# Mutating a helical minibinder against a DNA polymerase

The starting design was an 85-residue helical minibinder modelled against a DNA-directed DNA polymerase from Candidatus Thermokryptus mobilis, or possibly one domain of it. All structures and binding effects here are computed predictions and may be mistaken.

Target sequence: MILTMLTRYFTMLWKLYELKKVESDPKKLANSLQISQYHIKEYLYHLSKFKEAEIKNAFKYLIEADELIKTSPVDEKVVLSQMIYKIIAGGV

Starting binder sequence: MSKLGKKQKKLFEKMEKSDISEAIDLAIDFLKENFKELSERQKAGYIMIIYQLAKYEFKEKDNKKLLDETIKRIKDILKEEEKEQ

In silico complex, binder last:
């Protein structure tokens, strides 16, 4: 499910955000997260463009979308589209 | 709402009616057409979403060609925009 993949991706970004506070070597960061050197470069690129608050907001939107899908008779595509829009367009 | 904000809302309205392959194509075209107007965070957001959608299609439908083409199209956009700065 796409929601699960996005949640895993932002979870990885958050883990990387925290690890970068104590480790700057991309090779060591990749090893700690058990991902390839290619993937760590992509995560570091995206992390460099998102502020801490924006990562936290993304989790908020992910959690809200998950709750809505599980508790309501909603169109999942609409819920997911609105969630992604909020993450990219940046809350307001 | 800004002009770009209206374009983004319309993009997502189209994407929600599309299959994943079509949604990827729409998002890539939008990224290319609006690259200079998008903030650095928005560019990264579109790149991330496009990449995750392509990875999902590869995982679910074994569509490696779509994933490879998607990566190439994003790289080409980034190269072309570097030359125009």
């Amino acid at each position: 499910m796409i929601l699960t993949m996005l949640t895993r991706y932002f979870t990885m970004l958050w883990k990387l955000y925290e690890l970068k506070k104590v480790e700057s070597d991309p090779k060591k960061l990749a090893n700690s997260l058990q991902i390839s050197q290619y993937h760590i470069k992509e995560y570091l690129y995206h992390l460099s463009k998102f502020k801490e608050a924006e990562i936290k907001n993304a989790f908020k939107y992910l959690i809200e979308a998950d709750e809505l899908i599980k508790t309501s008779p909603v169109d999942e595509k609409v819920v997911l589209s609105q969630m992604i829009y909020k993450i990219i367009a940046g809350g307001v | 709402m800004s002009k770009l904000g209206k374009k983004q809302k319309k993009l997502f309205e189209k994407m929600e009616k599309s299959d994943i392959s079509e949604a990827i194509d729409l998002a890539i075209d939008f990224l290319k057409e609006n690259f200079k107007e998008l903030s650095e965070r928005q560019k990264a957001g579109y790149i991330m979403i496009i990449y995750q959608l392509a990875k999902y299609e590869f995982k679910e439908k074994d569509n490696k060609k779509l994933l490879d083409e998607t990566i190439k199209r994003i790289k080409d956009i980034l190269k072309e925009e570097e030359k125009e700065q």

The binder's third helix made most of the contacts. Its Met48 lay against target Tyr9, Phe10 and His46, and its Ile49 against target Leu6, Ile84 and Ile88. Binder Arg41 formed a salt bridge with target Glu54 and hydrogen-bonded to the backbone of target Ile87 and Ile88. From the first helix, Phe12 rested on target Ser81, Ile84 and Tyr85.

Each design below was built on the current lead and compared with it. Mutations always refer to the binder.

## Gln42Ile

Gln42Ile was predicted to strengthen binding and became the current lead. Both side chains, in the third helix, packed against target Ile88, but isoleucine probably suited that nonpolar neighbor better than a polar amide did. Binder Met48 gained contact with target Phe50 and Lys55 with target Met5, while Glu40 lost its salt bridge to target Lys49 and Ile49 lost target Leu6.

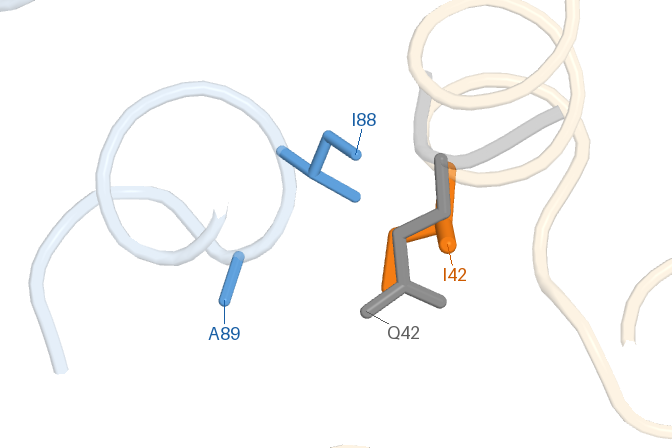
Gln42Ile beside target Ile88 and Ala89, with the old side chain gray, the new one orange and target residues blue. Here and below, any dashes link polar atoms that lie close in one sampled model; the text counts only contacts that most of the models share.

## Ile20Leu/Ile49Phe

Stronger binding was predicted for Ile20Leu/Ile49Phe, and both mutations were carried forward. Ile49 had touched target Ile84 and Ile88, whereas Phe49 also reached Leu6, Phe10 and Ile87. The larger ring plausibly filled this hydrophobic patch more completely. In the second helix, Leu20 grazed target Ile2, where Ile20 had by then had no stable contact. Neither mutation was tried alone, so the credit could not be divided.

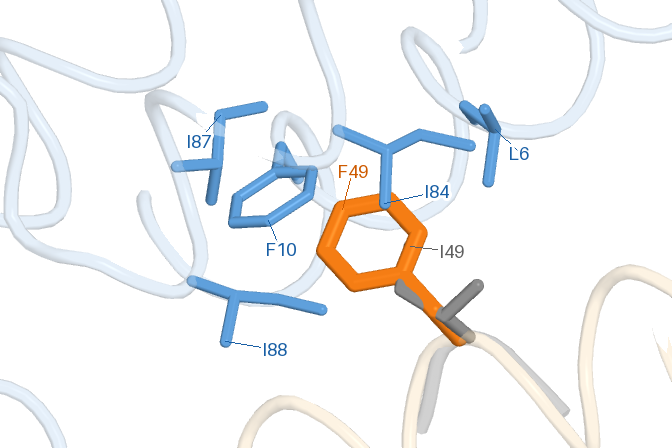
Ile49Phe among target Leu6, Phe10, Ile84, Ile87 and Ile88.

## Glu16Lys/Arg41His

Glu16Lys/Arg41His was predicted to weaken binding sharply, and the complex could no longer be modelled reliably. Glu16, in the first helix, had packed on target Val78. Arg41 had packed on target Phe50 besides making its salt bridge and backbone hydrogen bonds. Histidine is shorter and usually uncharged, so it probably could not replace arginine, although the charge reversal at position 16 may also have mattered.

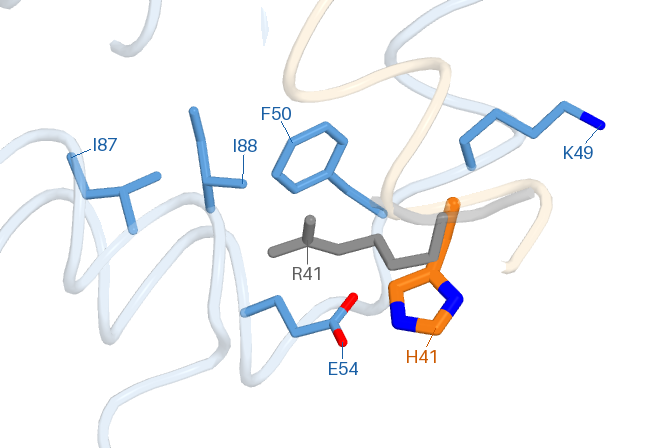
Arg41His, overlaid on the earlier pose, with target Lys49, Phe50, Glu54, Ile87 and Ile88.

## Ser18Val

With Ser18Val, predicted binding weakened, so the lead stayed. This loop position went from brushing target Lys77 to making a backbone hydrogen bond with it. Binder Phe12 and Gln52 also gained hydrogen bonds, to target Ser81 and Glu42 respectively. These added contacts did not explain the decline.

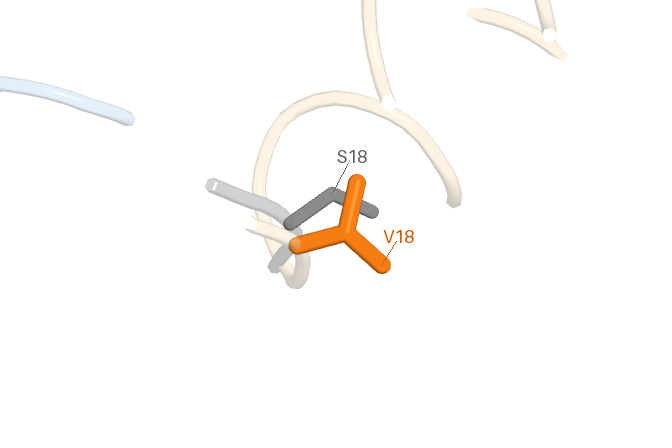
Ser18Val, with no target residue near enough to draw.

## Ser18Val/Met48Leu

Combining Ser18Val with Met48Leu was predicted to weaken binding greatly and gave no dependable pose. Met48 had nestled against target Tyr9, Phe10, His46 and Phe50. Branched leucine is less adaptable than methionine and may have fitted poorly in this setting, but without a pose that remained a guess.

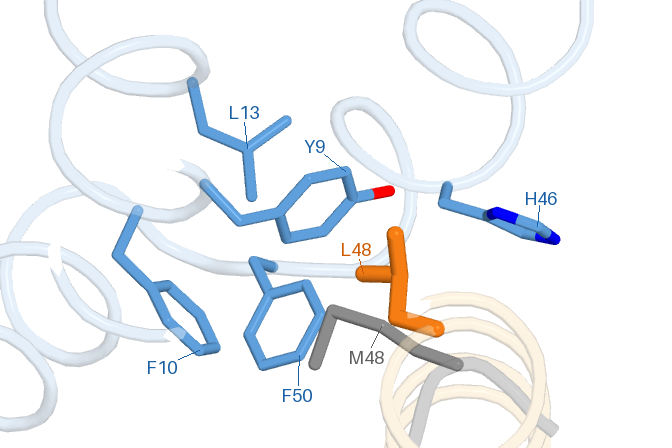
Met48Leu with target Tyr9, Phe10, Leu13, His46 and Phe50.

## Met15Lys/Lys55Arg

Met15Lys/Lys55Arg was expected to bind far more weakly. Arg55, in the third helix, kept the salt bridge to target Glu42 and added packing there, but Lys15, in the first, lost methionine's light contact with target Ser81. The binder shifted, bringing its Phe30 onto target Tyr85 and pulling its Phe12 off target Ser81, Ile84 and Tyr85. Losing that aromatic packing was a likely cost, whichever mutation caused it.

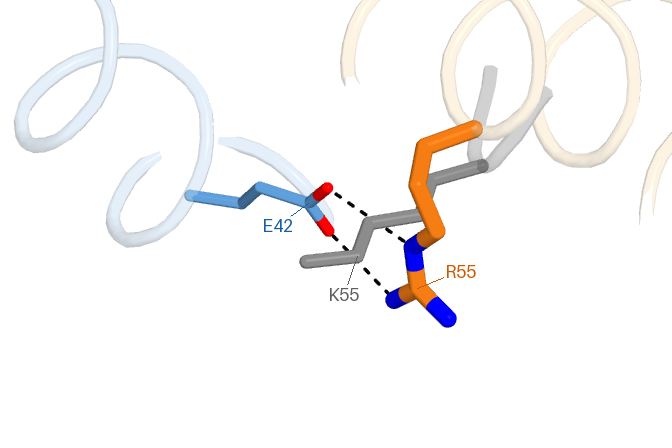
Lys55Arg and target Glu42, with the old binder overlaid on the new pose.

## Tyr51Ile

A large weakening of binding was predicted for Tyr51Ile. Both residues at this third-helix position only skimmed target Glu42. The sole other change was that binder Lys59 no longer sat near the like-charged target Arg8, which should not have hurt. The contacts left the result unexplained.

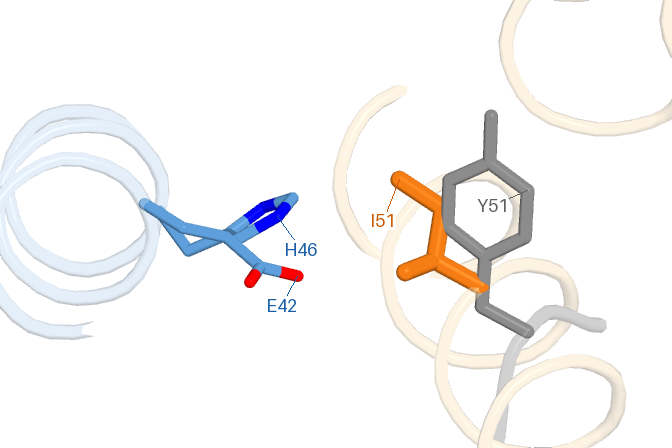
Tyr51Ile near target Glu42 and His46.

## Leu20His/Arg41Gln

Leu20His/Arg41Gln was predicted to weaken binding severely, leaving the binder's placement uncertain. Glutamine can donate hydrogen bonds but lacks arginine's reach and the charge needed to pair with target Glu54. Histidine also put a polar ring where Leu20 had grazed target Ile2. This result again suggested that Arg41 mattered, though neither replacement was tested alone.

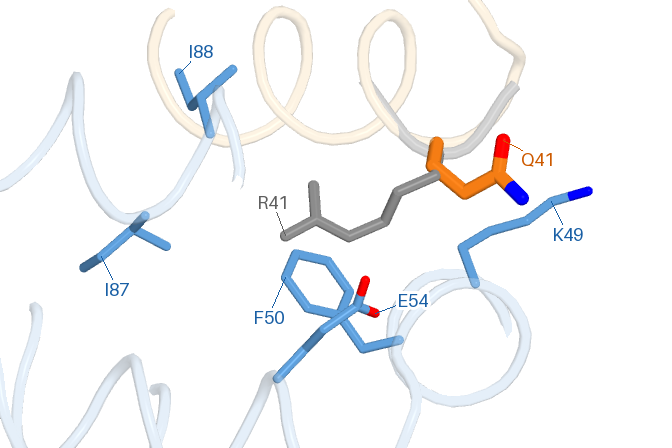
Arg41Gln, overlaid on the earlier pose, with target Lys49, Phe50, Glu54, Ile87 and Ile88.

## Lys79Glu

Predicted binding became much weaker with Lys79Glu. Neither residue at this fourth-helix position held a contact with the target. Yet binder Met48 lost target Phe50, and Phe49 lost target Leu6 and Phe10. The charge reversal may have indirectly loosened the central packing, outweighing new hydrogen bonds from binder Phe12 and Gln52.

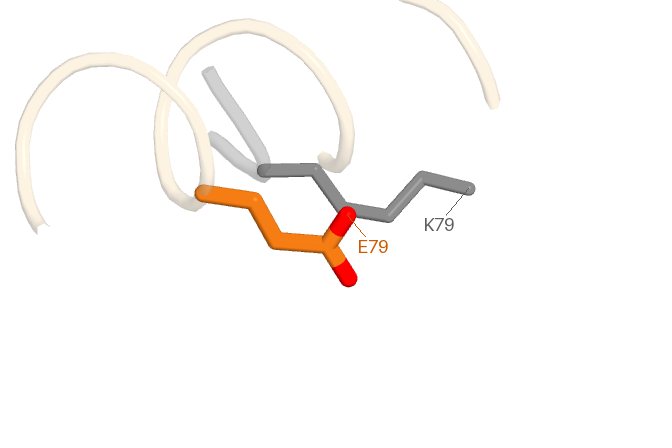
Lys79Glu, with no target residue close enough to show.

## Ser18Val/Ala27Met

Ser18Val/Ala27Met was predicted to strengthen binding and became the current lead. Val18, like serine, only brushed target Lys77. Met27 extended from the second helix to lightly touch target Ile84 and Ile88, which alanine had not reached. The first helix also engaged more: Gln8 packed on target Tyr85, Met15 made a backbone hydrogen bond with target Ser81, and Glu16 hydrogen-bonded to target Gln82. Since Ser18Val alone had done worse on the same lead, Met27 probably made the difference, perhaps by filling space beside the hydrophobic patch.

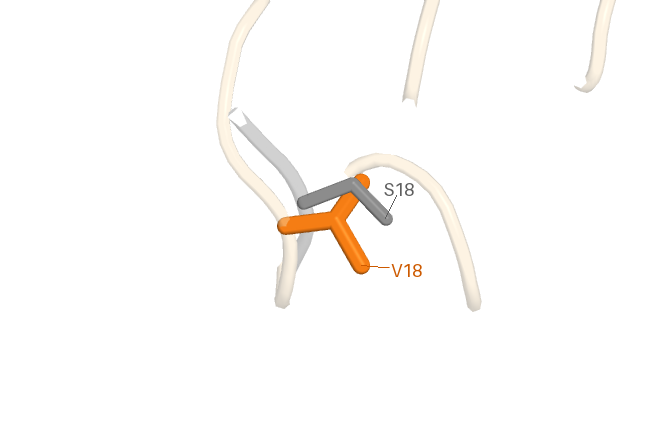
Ser18Val, shown without target residues because none lay close enough.

## Met48Leu

On the new lead, Met48Leu was predicted to strengthen binding and was kept. Leu48 retained target Tyr9, Phe10 and His46 and reached Phe50, which Met48 no longer touched in this lead. Binder Ile47 also gained contact with target His46. This design differed from the earlier Ser18Val/Met48Leu design only by Met27, suggesting that leucine's fit depended on the surrounding packing.

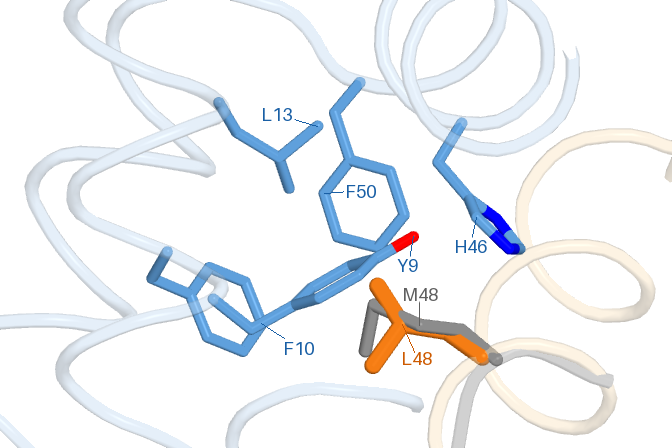
Met48Leu amid target Tyr9, Phe10, Leu13, His46 and Phe50.

## Tyr51Ile/Asp62Gly

Tyr51Ile/Asp62Gly left predicted binding about the same and was not adopted. Position 51 still only skimmed target Glu42, and loop position 62 had no lasting target contact before or after. Either the newer lead or Gly62 may have offset the earlier cost of Ile51.

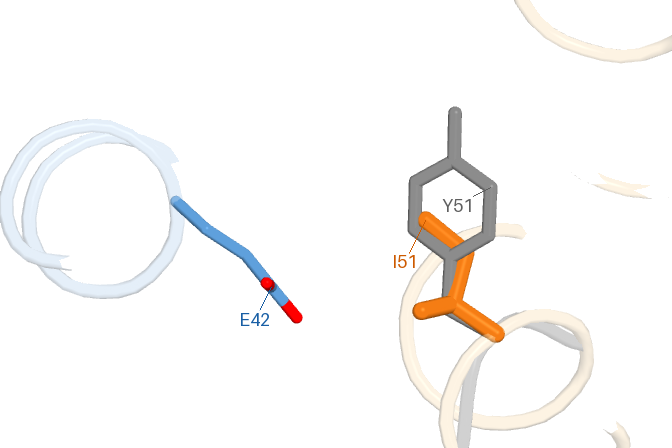
Tyr51Ile next to target Glu42.

## Asn63Thr

Asn63Thr was predicted to weaken binding drastically, and no trustworthy pose emerged. Asn63 had made no stable target contact, so the interface offered no explanation. Asparagine can adopt loop conformations that threonine disfavors, so the binder's own shape may have suffered.

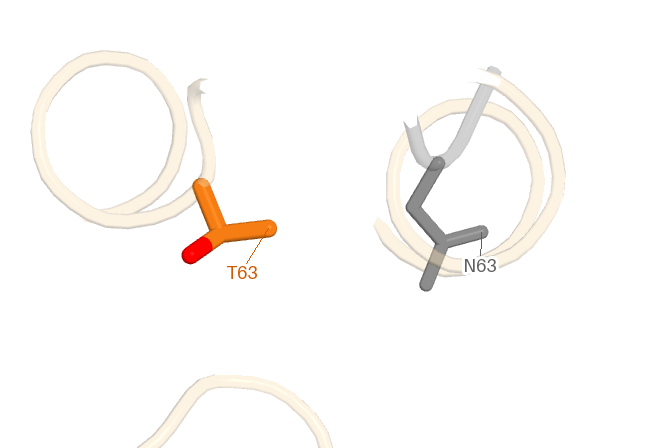
Asn63Thr, overlaid on the earlier pose, with no target residue near enough to draw.

## Lys3Glu

Little change in binding was predicted for Lys3Glu, and the lead was retained. Neither side chain engaged the target from this position early in the first helix, which probably explained why reversing the charge was tolerated.

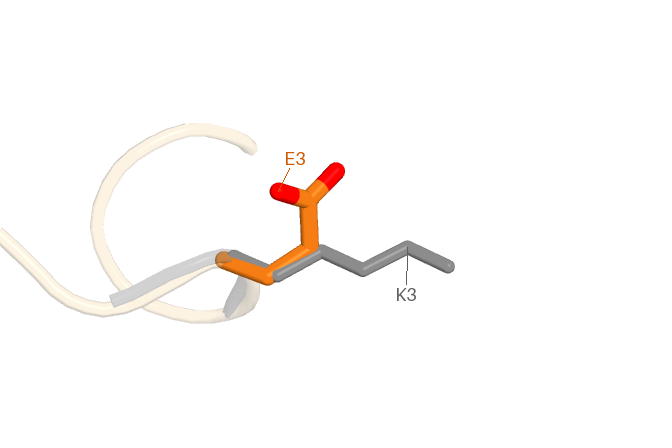
Lys3Glu, with no target residue close enough to appear.

## Leu48Val

Leu48Val was predicted to weaken binding substantially. Valine kept target Tyr9 and His46 but lost Phe10 and Phe50. Binder Ile42 also lost target Ile88, and Ala44 lost target Tyr45. Valine was probably too short for a site that methionine and leucine could both span.

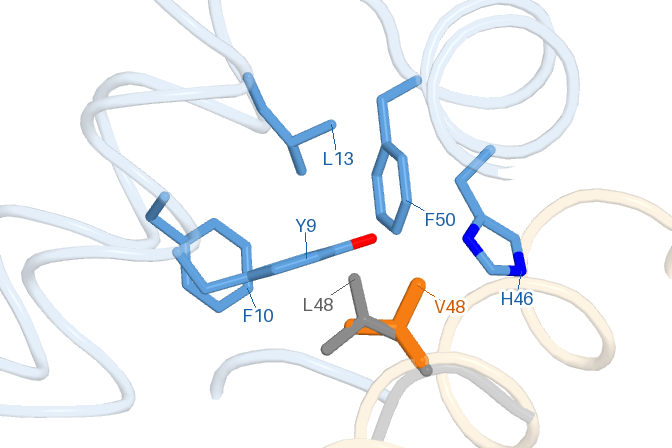
Leu48Val with target Tyr9, Phe10, Leu13, His46 and Phe50.

## Lys9Glu/Asp76Glu

With Lys9Glu/Asp76Glu, predicted binding was essentially unchanged, so neither mutation was kept. Position 9, in the first helix, only grazed target Tyr85 with either side chain, and position 76, in the fourth, stayed out of steady contact. Both appeared peripheral to the interface.

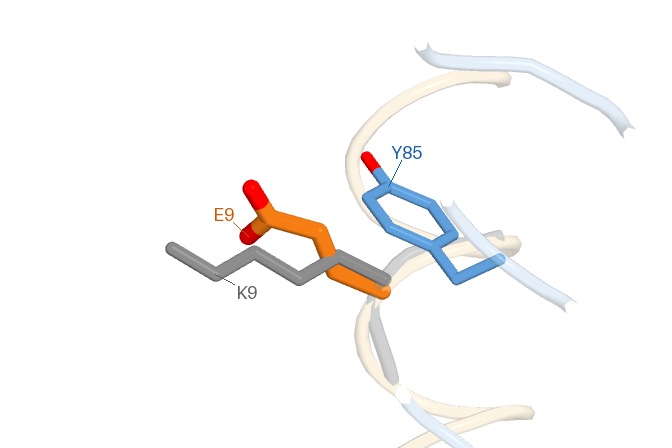
Lys9Glu beside target Tyr85.

## The final design and what this target wants

The best design carried Ser18Val/Ile20Leu/Ala27Met/Gln42Ile/Met48Leu/Ile49Phe. It was predicted to bind far more strongly than the starting design, with a confidently modelled interface.

Final binder sequence: MSKLGKKQKKLFEKMEKVDLSEAIDLMIDFLKENFKELSERIKAGYILFIYQLAKYEFKEKDNKKLLDETIKRIKDILKEEEKEQ

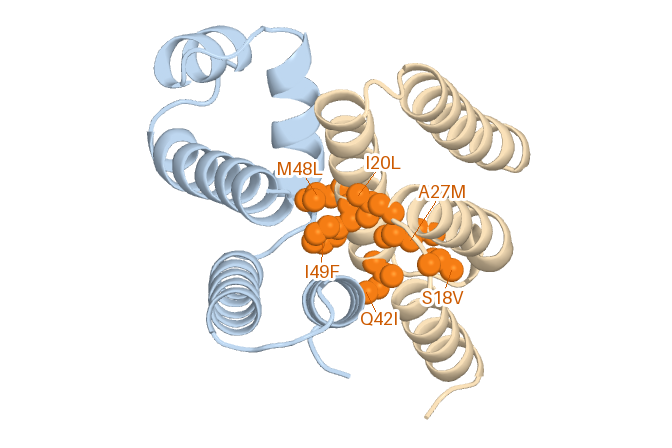
The final complex, with the target pale blue, the binder pale orange and side chains that differ from the start as orange spheres.

The predictions favored a well-filled hydrophobic center on the binder's third helix. That meant isoleucine at position 42 against target Ile88, and leucine at 48 reaching target Phe10 and Phe50, provided Met27 was present. The best designs also had an aromatic ring at 49, spanning target Leu6, Phe10, Ile84, Ile87 and Ile88.

Around that center, they favored keeping binder Arg41 for its bonds to target Glu54 and the nearby backbone, and Phe12 for its packing on target Ile84 and Tyr85. Binder Tyr56 covered target Met1, Ile2 and Met5, but was never varied.

The predictions argued against shortening position 48 to valine and against the paired mutations that removed Arg41 or displaced Phe12. They also advised caution with Tyr51, Asn63 and Lys79, where mutations could be costly despite little or no direct contact with the target.